# Reshaping a nanobody against a Lactobacillus peptidase C39-like protein

A tryptophan on a surface loop of the target, a peptidase C39-like domain-containing protein from Lactobacillus, meets both CDR1 and CDR3 of the starting nanobody. Every structure and binding effect described here is a computational prediction, not a measurement.

Target: MNGHKYYFAANSHMLKGVQKVGKSSYLLSKSGKLQTGLKKYGRCWYFGNKQGKLQTGLKKVKKSTYNYFSPKTFRKYFKNVNTKKAYYWVSKKSGKVTGIRLNAAPIGQRPLVTGCKIVAATMMINYAGKKINKYQAAAATPRSSNPKLGFIGNPYSWSGTWIAPSGLARLVQKYLGRYKIMTGASLSALKKQVFSGHPVVTWVSWVDNFPNHALLLTGYNKSRIYYNDPWTGKKSSMTSSTFWNHYARLTWLGGNHRALSY

Starting binder: EVQLVESGGGLVQAGGSLGLSCSASGLTVSGYYNGWYRQAPGKQREFVARIVPRDTAYYADTVKGRFTISRDNAKNTVYLQMNSLKPEDTAVYYCSSNNVDTGEYWGQGTLVTVSS

Folding the sequences together gives this model.
């Protein structure tokens, strides 16, 4: 009992296992000691914060390792998890989360024939919790002959050309109050951003036969990149190496590796 | 210094043809979007055509099927072949080039007059 917290029922019996105390749940050892961190009890694993409060959902349990804990039972998952916000790939052996796919609703860009970046940002803004449509997004997107400042031309016609991340960031700023320019990002940096729960608008070449296109990066696993394509209006995927080639190949317009998140 | 210089404008009868050229210096056209725009007196500048890598071309609906944009990367020159010309094609024609680093460059324009 010294140096450890113990809990007793009203009848003075020492409490063990998963116990609800007030609004929170806790793990008590077989000797009744309050547990913190990642701990095994029986055949299951649990994760308590510094105060012993059992955690749920996606949690960092040590450097470079994430686990997923059930909202109902607080148990560590050893299988894939489907939630309203995201799908998680989970190792059956270790329970390590190895991939994610954010459940961002796809939006088709028509009638914005050249508006792929605007519509990819629209999907991202909606996922972040602000409801807008592609027409509101097009109206709010700055226009400029300089793509760093705004969209060149009319996104509803072939007079439209494109917009760079800094120009598109102004649309994101308007609705979310923040943005993250990720130009220069490695594939690893893009994956890390998505894993944090933030989709990424990526500039790509020669997807859907466009020399300059945009995809909303929504997820990855060990082998594939998942995205929403504003041209098709659908969720899709490609291998990580194929995605990297399309993302890295857009070099003839000055610079490359263009990305925008929040 | 970047310069875009149009040439080939002039007077032509309706139904006729005319070829425009845009010579570029201070940039390499293959690294840019290259386009043609036009402006009739008292009207706003409007898009005509654009060419991008692999010679993919885009056109305004009003010129599709009559105009052809092309590019010679070795000569650093962009072309606009205009066929079946109409009086409403009368305008000053401008070439343009853009990328993310520089924004948009414009030529001085070349006048095309199509008589009825």
């Amino acid at each position: 009992m010294n140096g450890h917290k113990y809990y007793f029922a009203a009848n003075s019996h020492m409490l063990k296992g998963v116990q609800k105390v007030g609004k929170s749940s806790y793990l008590l050892s077989k000797s009744g000691k309050l547990q913190t961190g990642l701990k095994k009890y029986g055949r299951c694993w649990y994760f308590g914060n510094k105060q012993g409060k059992l955690q749920t959902g996606l949690k960092k349990v040590k450097k470079s390792t994430y686990n997923y804990f059930s909202p109902k039972t607080f148990r560590k998952y050893f299988k894939n998890v489907n939630t309203k916000k995201a799908y998680y790939w989970v190792s059956k052996k270790s329970g390590k989360v190895t991939g994610i796919r954010l459940n961002a609703a796809p939006i088709g860009q028509r009638p914005l024939v050249t508006g792929c970046k605007i519509v990819a940002a629209t999907m991202m803004i909606n996922y972040a919790g602000k409801k807008i449509n592609k027409y509101q997004a097009a109206a709010a997107t700055p226009r400029s002959s300089n793509p760093k400042l705004g969209f060149i031309g009319n996104p509803y016609s072939w007079s439209g050309t494109w917009i760079a991340p800094s120009g598109l960031a102004r649309l994101v700023q308007k609705y979310l109050g923040r943005y993250k320019i990720m130009t220069g990002a490695s594939l690893s940096a893009l994956k890390k951003q998505v894993f944090s729960g933030h989709p990424v608008v990526t500039w790509v070449s020669w997807v859907d036969n466009f020399p300059n296109h945009a995809l909303l990066l929504t997820g990855y696993n060990k082998s594939r990149i998942y995205y929403n394509d504003p041209w098709t209006g659908k969720k899709s995927s490609m291998t990580s190496s194929t995605f990297w080639n399309h993302y890295a190949r857009l070099t003839w317009l000055g610079g490359n590796h263009r990305a925008l998140s929040y | 210094e970047v310069q875009l210089v149009e040439s080939g404008g002039g007077l032509v009868q309706a139904g006729g043809s005319l070829g425009l050229s845009c010579s570029a210096s201070g940039l390499t056209v293959s690294g840019y979007y290259n386009g043609w725009y036009r402006q009739a007196p008292g009207k706003q500048r409007e898009f005509v055509a654009r060419i991008v890598p692999r010679d993919t071309a885009y056109y305004a609906d009003t010129v599709k099927g009559r105009f052809t944009i092309s590019r010679d990367n070795a000569k650093n020159t962009v072309y606009l072949q205009m066929n079946s010309l109409k009086p409403e094609d009368t305008a000053v024609y401008y070439c343009s080039s853009n990328n993310v680093d520089t924004g948009e460059y414009w030529g001085q324009g070349t006048l095309v007059t199509v008589s009825s």

That tryptophan is target W162, in a site made mostly of loops. Numbering runs sequentially along each chain, without an antibody scheme. Each mutant is built on the running best and compared with it.

## Y32->T

Binder Y32, in CDR1, only grazes target W252 and L253. What happens when its ring gives way to a small threonine?

Result: The mutant is predicted to bind more tightly and becomes the running best. T32 grazes the same residues, and binder V100 loses touch with target R258. These contacts do not explain the gain.

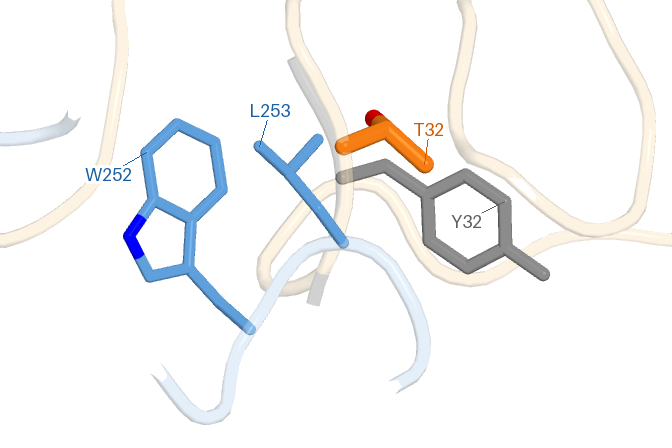
Y32->T beside target W252 and L253, with the old side chain gray, the new one orange and target residues blue. Throughout, dashed lines are the polar contacts of just the one model drawn; a bond that most other predictions lack is treated as absent in the text.

## G31->N/V100->M

Binder G31 in CDR1 and V100 in CDR3 both form backbone hydrogen bonds with target L253. V100 also rests against K148, W162, L253 and G254. How do longer side chains fare?

Result: The pair is expected to enhance affinity, and both changes are kept. The backbone bonds disappear, but N31 meets target W252 and M100 lies against W162, A164 and R258. Binder Y33 trades its contacts with N212 and W252 for P211, while P53 gains W206 and P211. Better nonpolar packing may be responsible, though neither change can be credited alone.

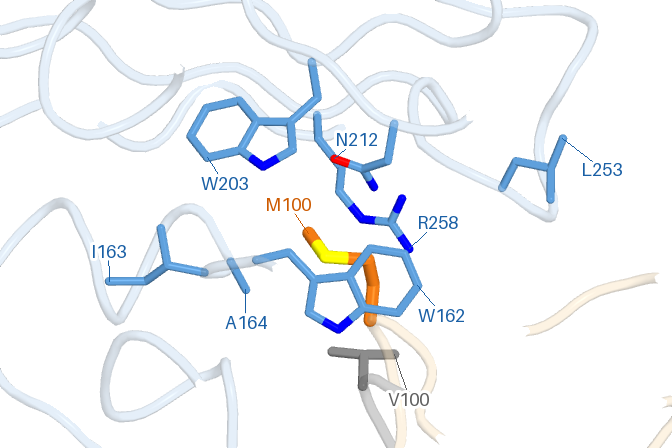
V100->M among target W162, A164, L253 and R258.

## R50->V/P53->V/E104->G

In CDR2, binder R50 hydrogen-bonds to the backbone of target W158 and S159, and P53 nestles against W206, P211 and L253. CDR3's E104 touches I152 and pairs backbones with S145. Can two valines and a glycine stand in?

Result: This mutant is far less likely to bind, by the model, which cannot place it reliably. Valine's inability to supply R50's hydrogen bonds is one plausible cause.

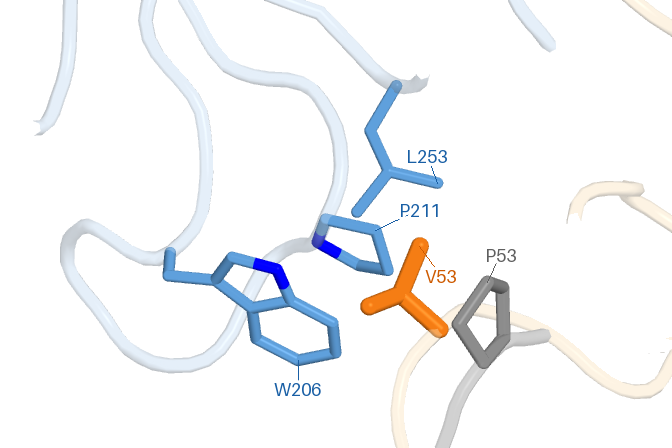
P53->V overlaid on the earlier design's pose, near target W206, P211 and L253.

## N98->D

Binder N98, in CDR3, hydrogen-bonds to target T161 and W162 and touches I152. What does a negative charge of the same shape do?

Result: The change is predicted to be strongly deleterious, leaving no dependable pose. Aspartate may be uncomfortable in these surroundings, which include the binder's acidic E104, also lying against I152.

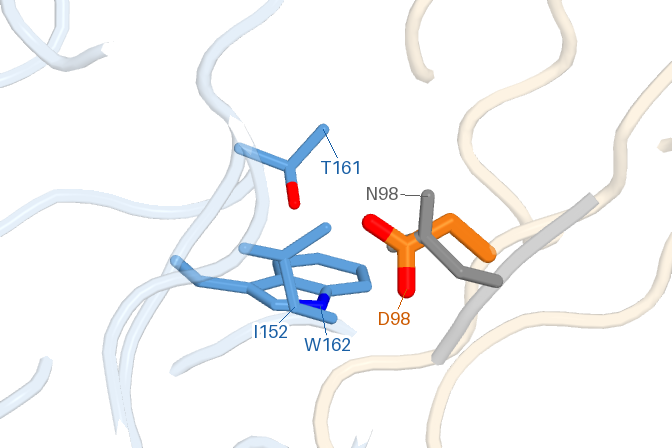
N98->D overlaid on the earlier design's pose, near target I152, T161 and W162.

## N31->V/P53->W/R54->F

Binder N31 touches target W252, P53 sits against W206, P211 and L253, and its CDR2 neighbor R54 leans on W206. Do greasier side chains suit this aromatic patch?

Result: Together they are expected to hurt badly, and no trustworthy complex emerges. Tryptophan may be too bulky for the proline's place, but the three effects cannot be separated.

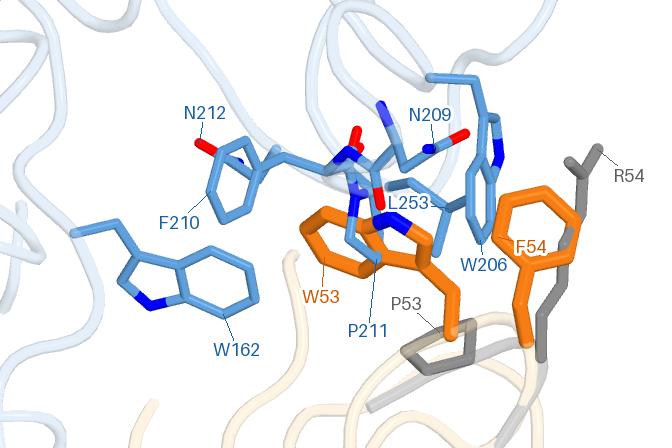
P53->W/R54->F overlaid on the earlier design's pose, near target W206, F210, P211 and L253.

## Y33->F/R54->K/D101->H

Binder Y33, in CDR1, contacts target T161, W162 and P211. R54 rests on W206, and CDR3's D101 forms a salt bridge with R258. How much do a hydroxyl, a guanidinium and an acid matter?

Result: Much weaker binding is predicted, with the binder's position uncertain. Losing the acid opposite R258 is a reasonable suspect, although either conservative swap could contribute.

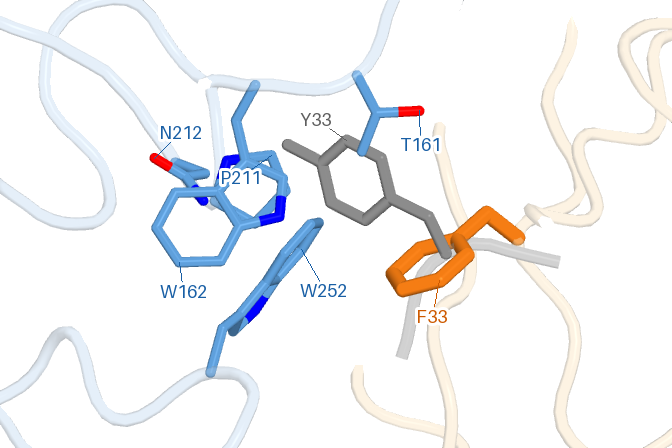
Y33->F beside target T161, W162 and P211.

## Y58->R/N98->D

Binder Y58, in CDR2, lies against target W158, while N98 bonds to T161 and W162. What if both become charged?

Result: The model finds binding far less likely and settles on no clear arrangement. N98->D alone has a similar effect on this running best, so little can be concluded about Y58->R.

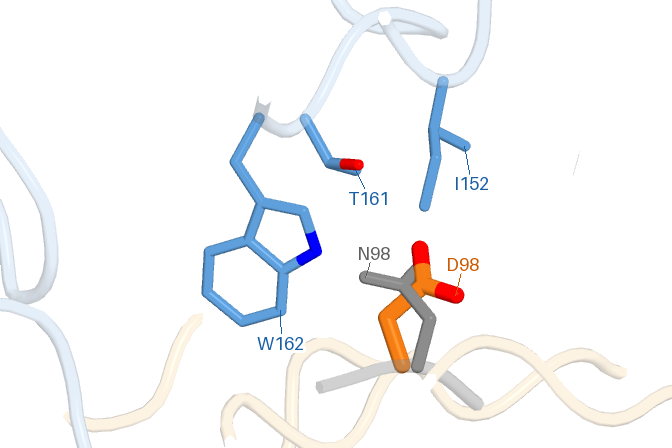
N98->D overlaid on the earlier design's pose, near target I152, T161 and W162.

## N98->D/M100->F/E104->R

Binder N98 bonds to target T161 and W162, M100 contacts W162, A164 and R258, and E104 meets S145 and I152. How does the aspartate fare alongside an aromatic ring and a charge reversal?

Result: Tighter binding is predicted, and all three changes enter the running best. D98 hydrogen-bonds to target T161, and F100 fits against W162, N212 and L253. R104 retains the S145 and I152 contacts and adds hydrogen bonds to T161 and the S159 backbone. Binder R50 gains a bond to the G160 backbone, and framework Y37 reaches S159.

Replacing E104 with arginine may turn repulsion of D98 into attraction, which would explain why the same aspartate behaves so differently here.

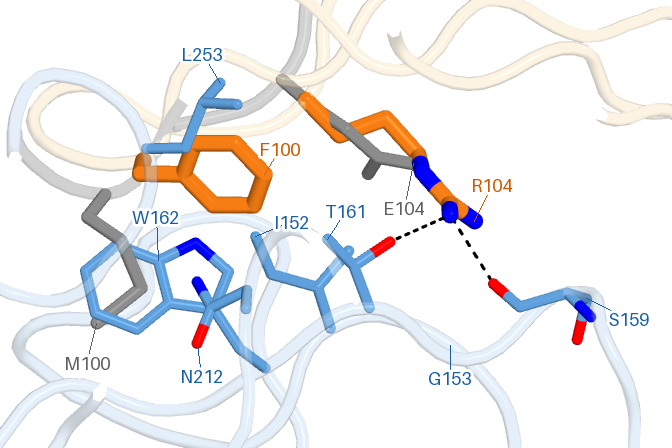
M100->F/E104->R among target I152, S159, T161, W162, N212 and L253.

## N31->Y

Binder N31 rests against target W252. What does a ring facing that tryptophan offer?

Result: The change is predicted to be neutral, so N31 stays. Y31 touches the same W252, and its extra surface apparently adds little.

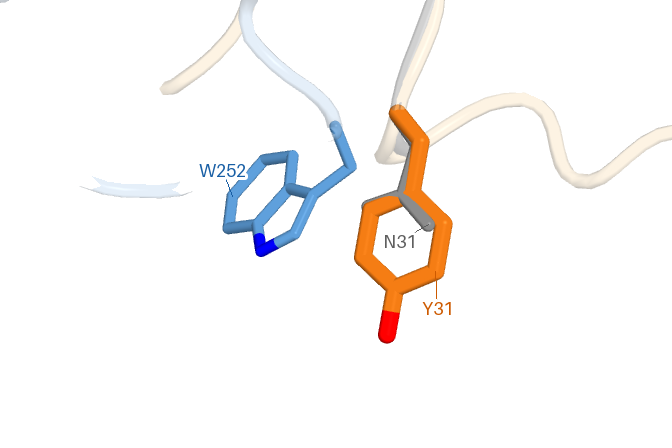
N31->Y beside target W252.

## R50->A/T102->I/R104->S

Binder R50 and R104 both hydrogen-bond to target T161 and the neighboring backbone, while CDR3's T102 just brushes P147. Can the arginines shrink as the threonine turns nonpolar?

Result: A steep reduction in affinity is expected, and the model offers no reliable placement. Alanine and serine probably cannot reach the loop that the arginines hold, though T102->I is not tested separately.

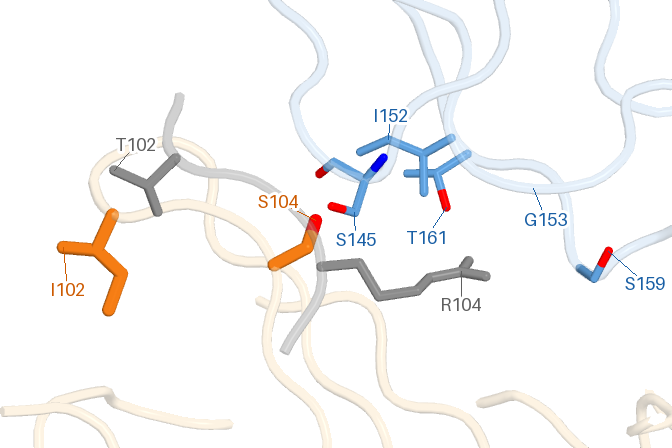
T102->I/R104->S overlaid on the earlier design's pose, near target S145, I152, S159 and T161.

## F100->V/D101->L

Binder F100 contacts target W162, N212 and L253, and D101 pairs with R258. What do two aliphatic side chains make of this spot?

Result: The mutant is predicted to bind much more weakly. V100 keeps W162 and L253 but misses N212, and L101 only skims L253, G254 and R258. Binder D98 packs less against T161, while Y33 gains W252. Lost ring packing and the missing salt bridge could both count.

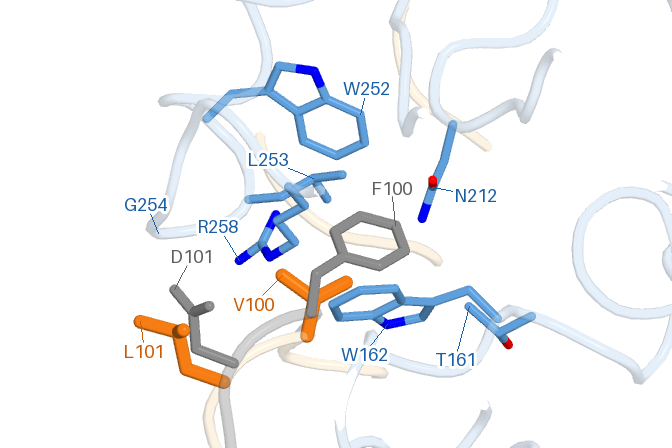
F100->V/D101->L among target W162, N212, L253 and R258.

## P53->T/F100->V

Binder P53 contacts target W206, P211 and L253, the last shared with F100, which also meets W162 and N212. With D101 left in place, how do two small branched residues do?

Result: These changes are expected to hurt greatly. T53 trades the proline's partners for W252, and V100 retains only W162, although binder Y33 picks up L253. Thinner packing is a likely cause, with each change's share unknown.

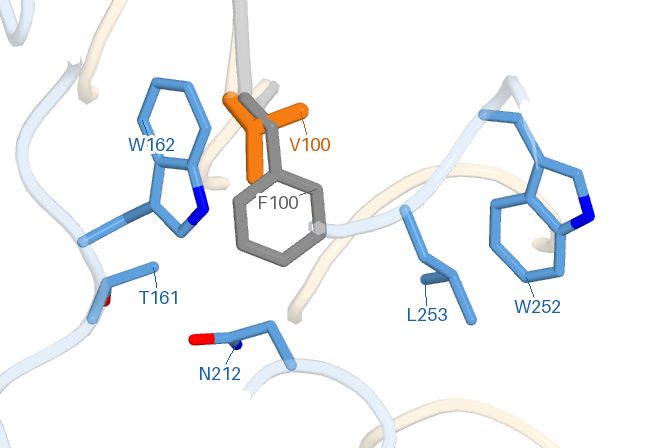
F100->V near target W162, N212 and L253.

## D98->A

Binder D98 touches and hydrogen-bonds to target T161. Would a plain methyl group serve?

Result: Alanine is predicted to be highly deleterious. A98 contacts W162 instead and has no side-chain hydrogen bond to offer, suggesting that the polar link to T161 matters.

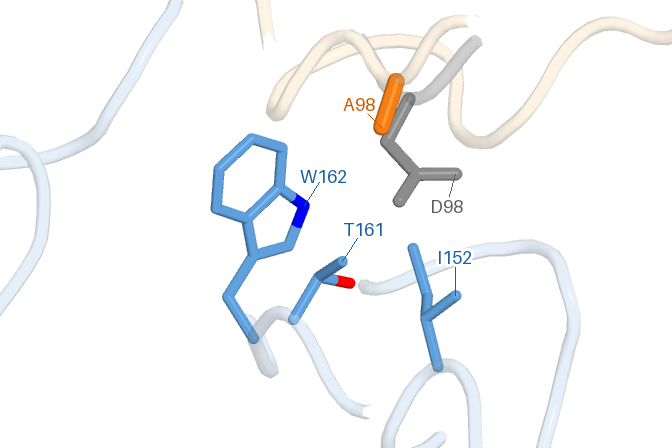
D98->A near target I152, T161 and W162.

## D98->N

Binder D98 engages target T161 alongside R104. What happens when the original asparagine returns?

Result: Weaker binding is predicted, though the drop is smaller than with alanine. N98 lies against W162, and both its position's bond to T161 and that of R104 are lost, while binder R50 gains contact with W158. The negative charge may help position R104, fitting the idea that the two work as a pair.

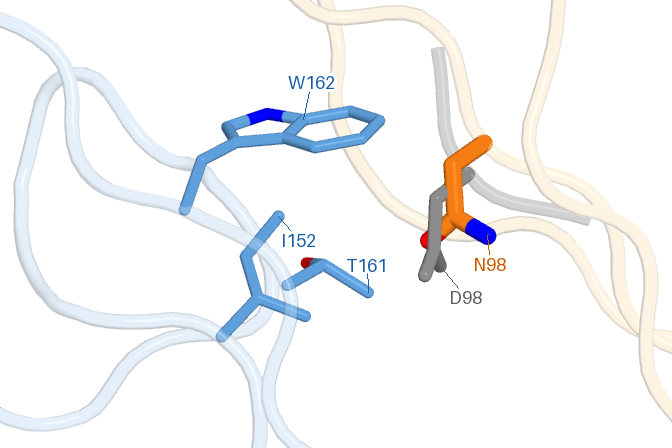
D98->N near target I152, T161 and W162.

## Y33->D/R54->S

Binder Y33 lies against target T161 and P211, and R54 against W206. Are short polar residues enough?

Result: The pair is expected to reduce affinity sharply. S54 still touches W206, but D33 loses P211 and scarcely reaches T161. The missing ring is a plausible cause, although R54->S may contribute.

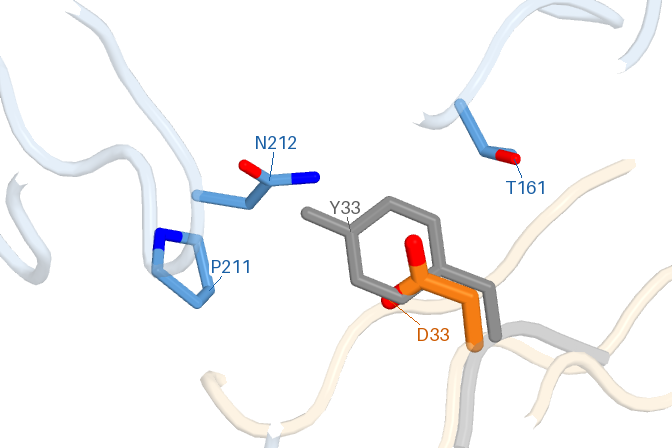
Y33->D near target T161, P211 and N212.

## Y33->R

Binder Y33 spans target T161 and P211. Can a long, positively charged side chain do the same?

Result: By the model, this mutant is far less likely to bind, and its pose is unresolved. A flexible, charged arginine probably substitutes poorly for tyrosine against the nonpolar P211.

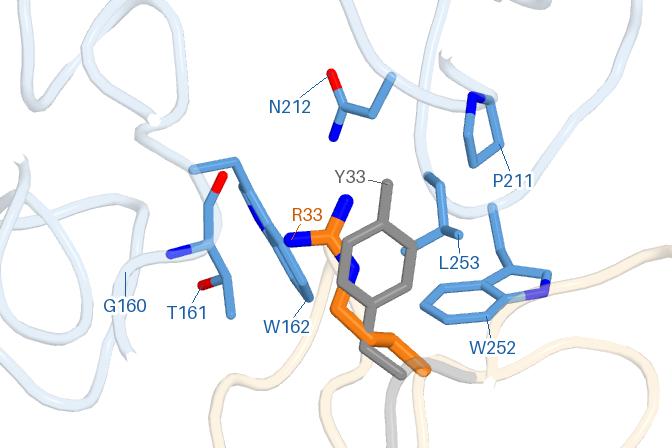
Y33->R among target T161, W162, P211 and N212.

## What this target wants from a binder

The best design carries G31->N/Y32->T/N98->D/V100->F/E104->R. It is predicted to bind much more tightly than the start, with a confidently modelled interface.

Final binder: EVQLVESGGGLVQAGGSLGLSCSASGLTVSNTYNGWYRQAPGKQREFVARIVPRDTAYYADTVKGRFTISRDNAKNTVYLQMNSLKPEDTAVYYCSSDNFDTGRYWGQGTLVTVSS

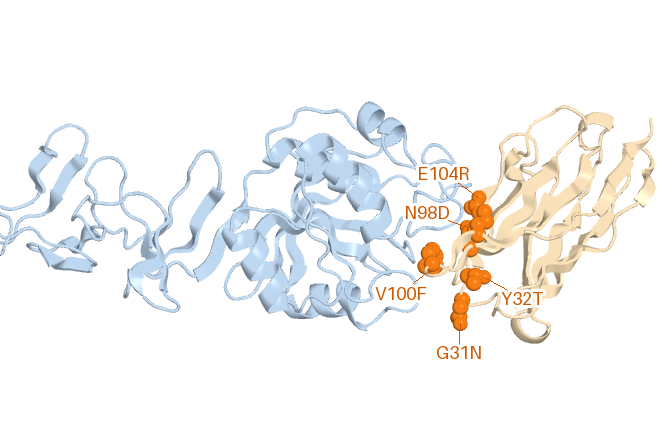
The final complex, with the target pale blue, the binder pale orange and side chains that differ from the start as orange spheres.

The predictions favor a hydrogen-bond network around target S159, G160 and T161, supplied by long donors at binder R50 and R104 and an acceptor at D98. Aspartate is favored only in the design that also has F100 and R104, and is strongly disfavored beside M100 and E104.

Around that network, they favor close packing: binder Y33 on target P211, compact P53 against W206, P211 and L253, and aromatic F100 on W162. Binder F47 and Y58 cover target W158, and D101 supplies an acid opposite R258. Position 31 accepts asparagine or tyrosine, and threonine is preferred to tyrosine at 32.

The changes to avoid, by these predictions, are arginine at binder position 33 and removing the charge of D98 once R104 is present. Shortening the arginines, replacing P53, shrinking F100 and neutralizing D101 also look unfavorable, although that evidence comes only from combined changes.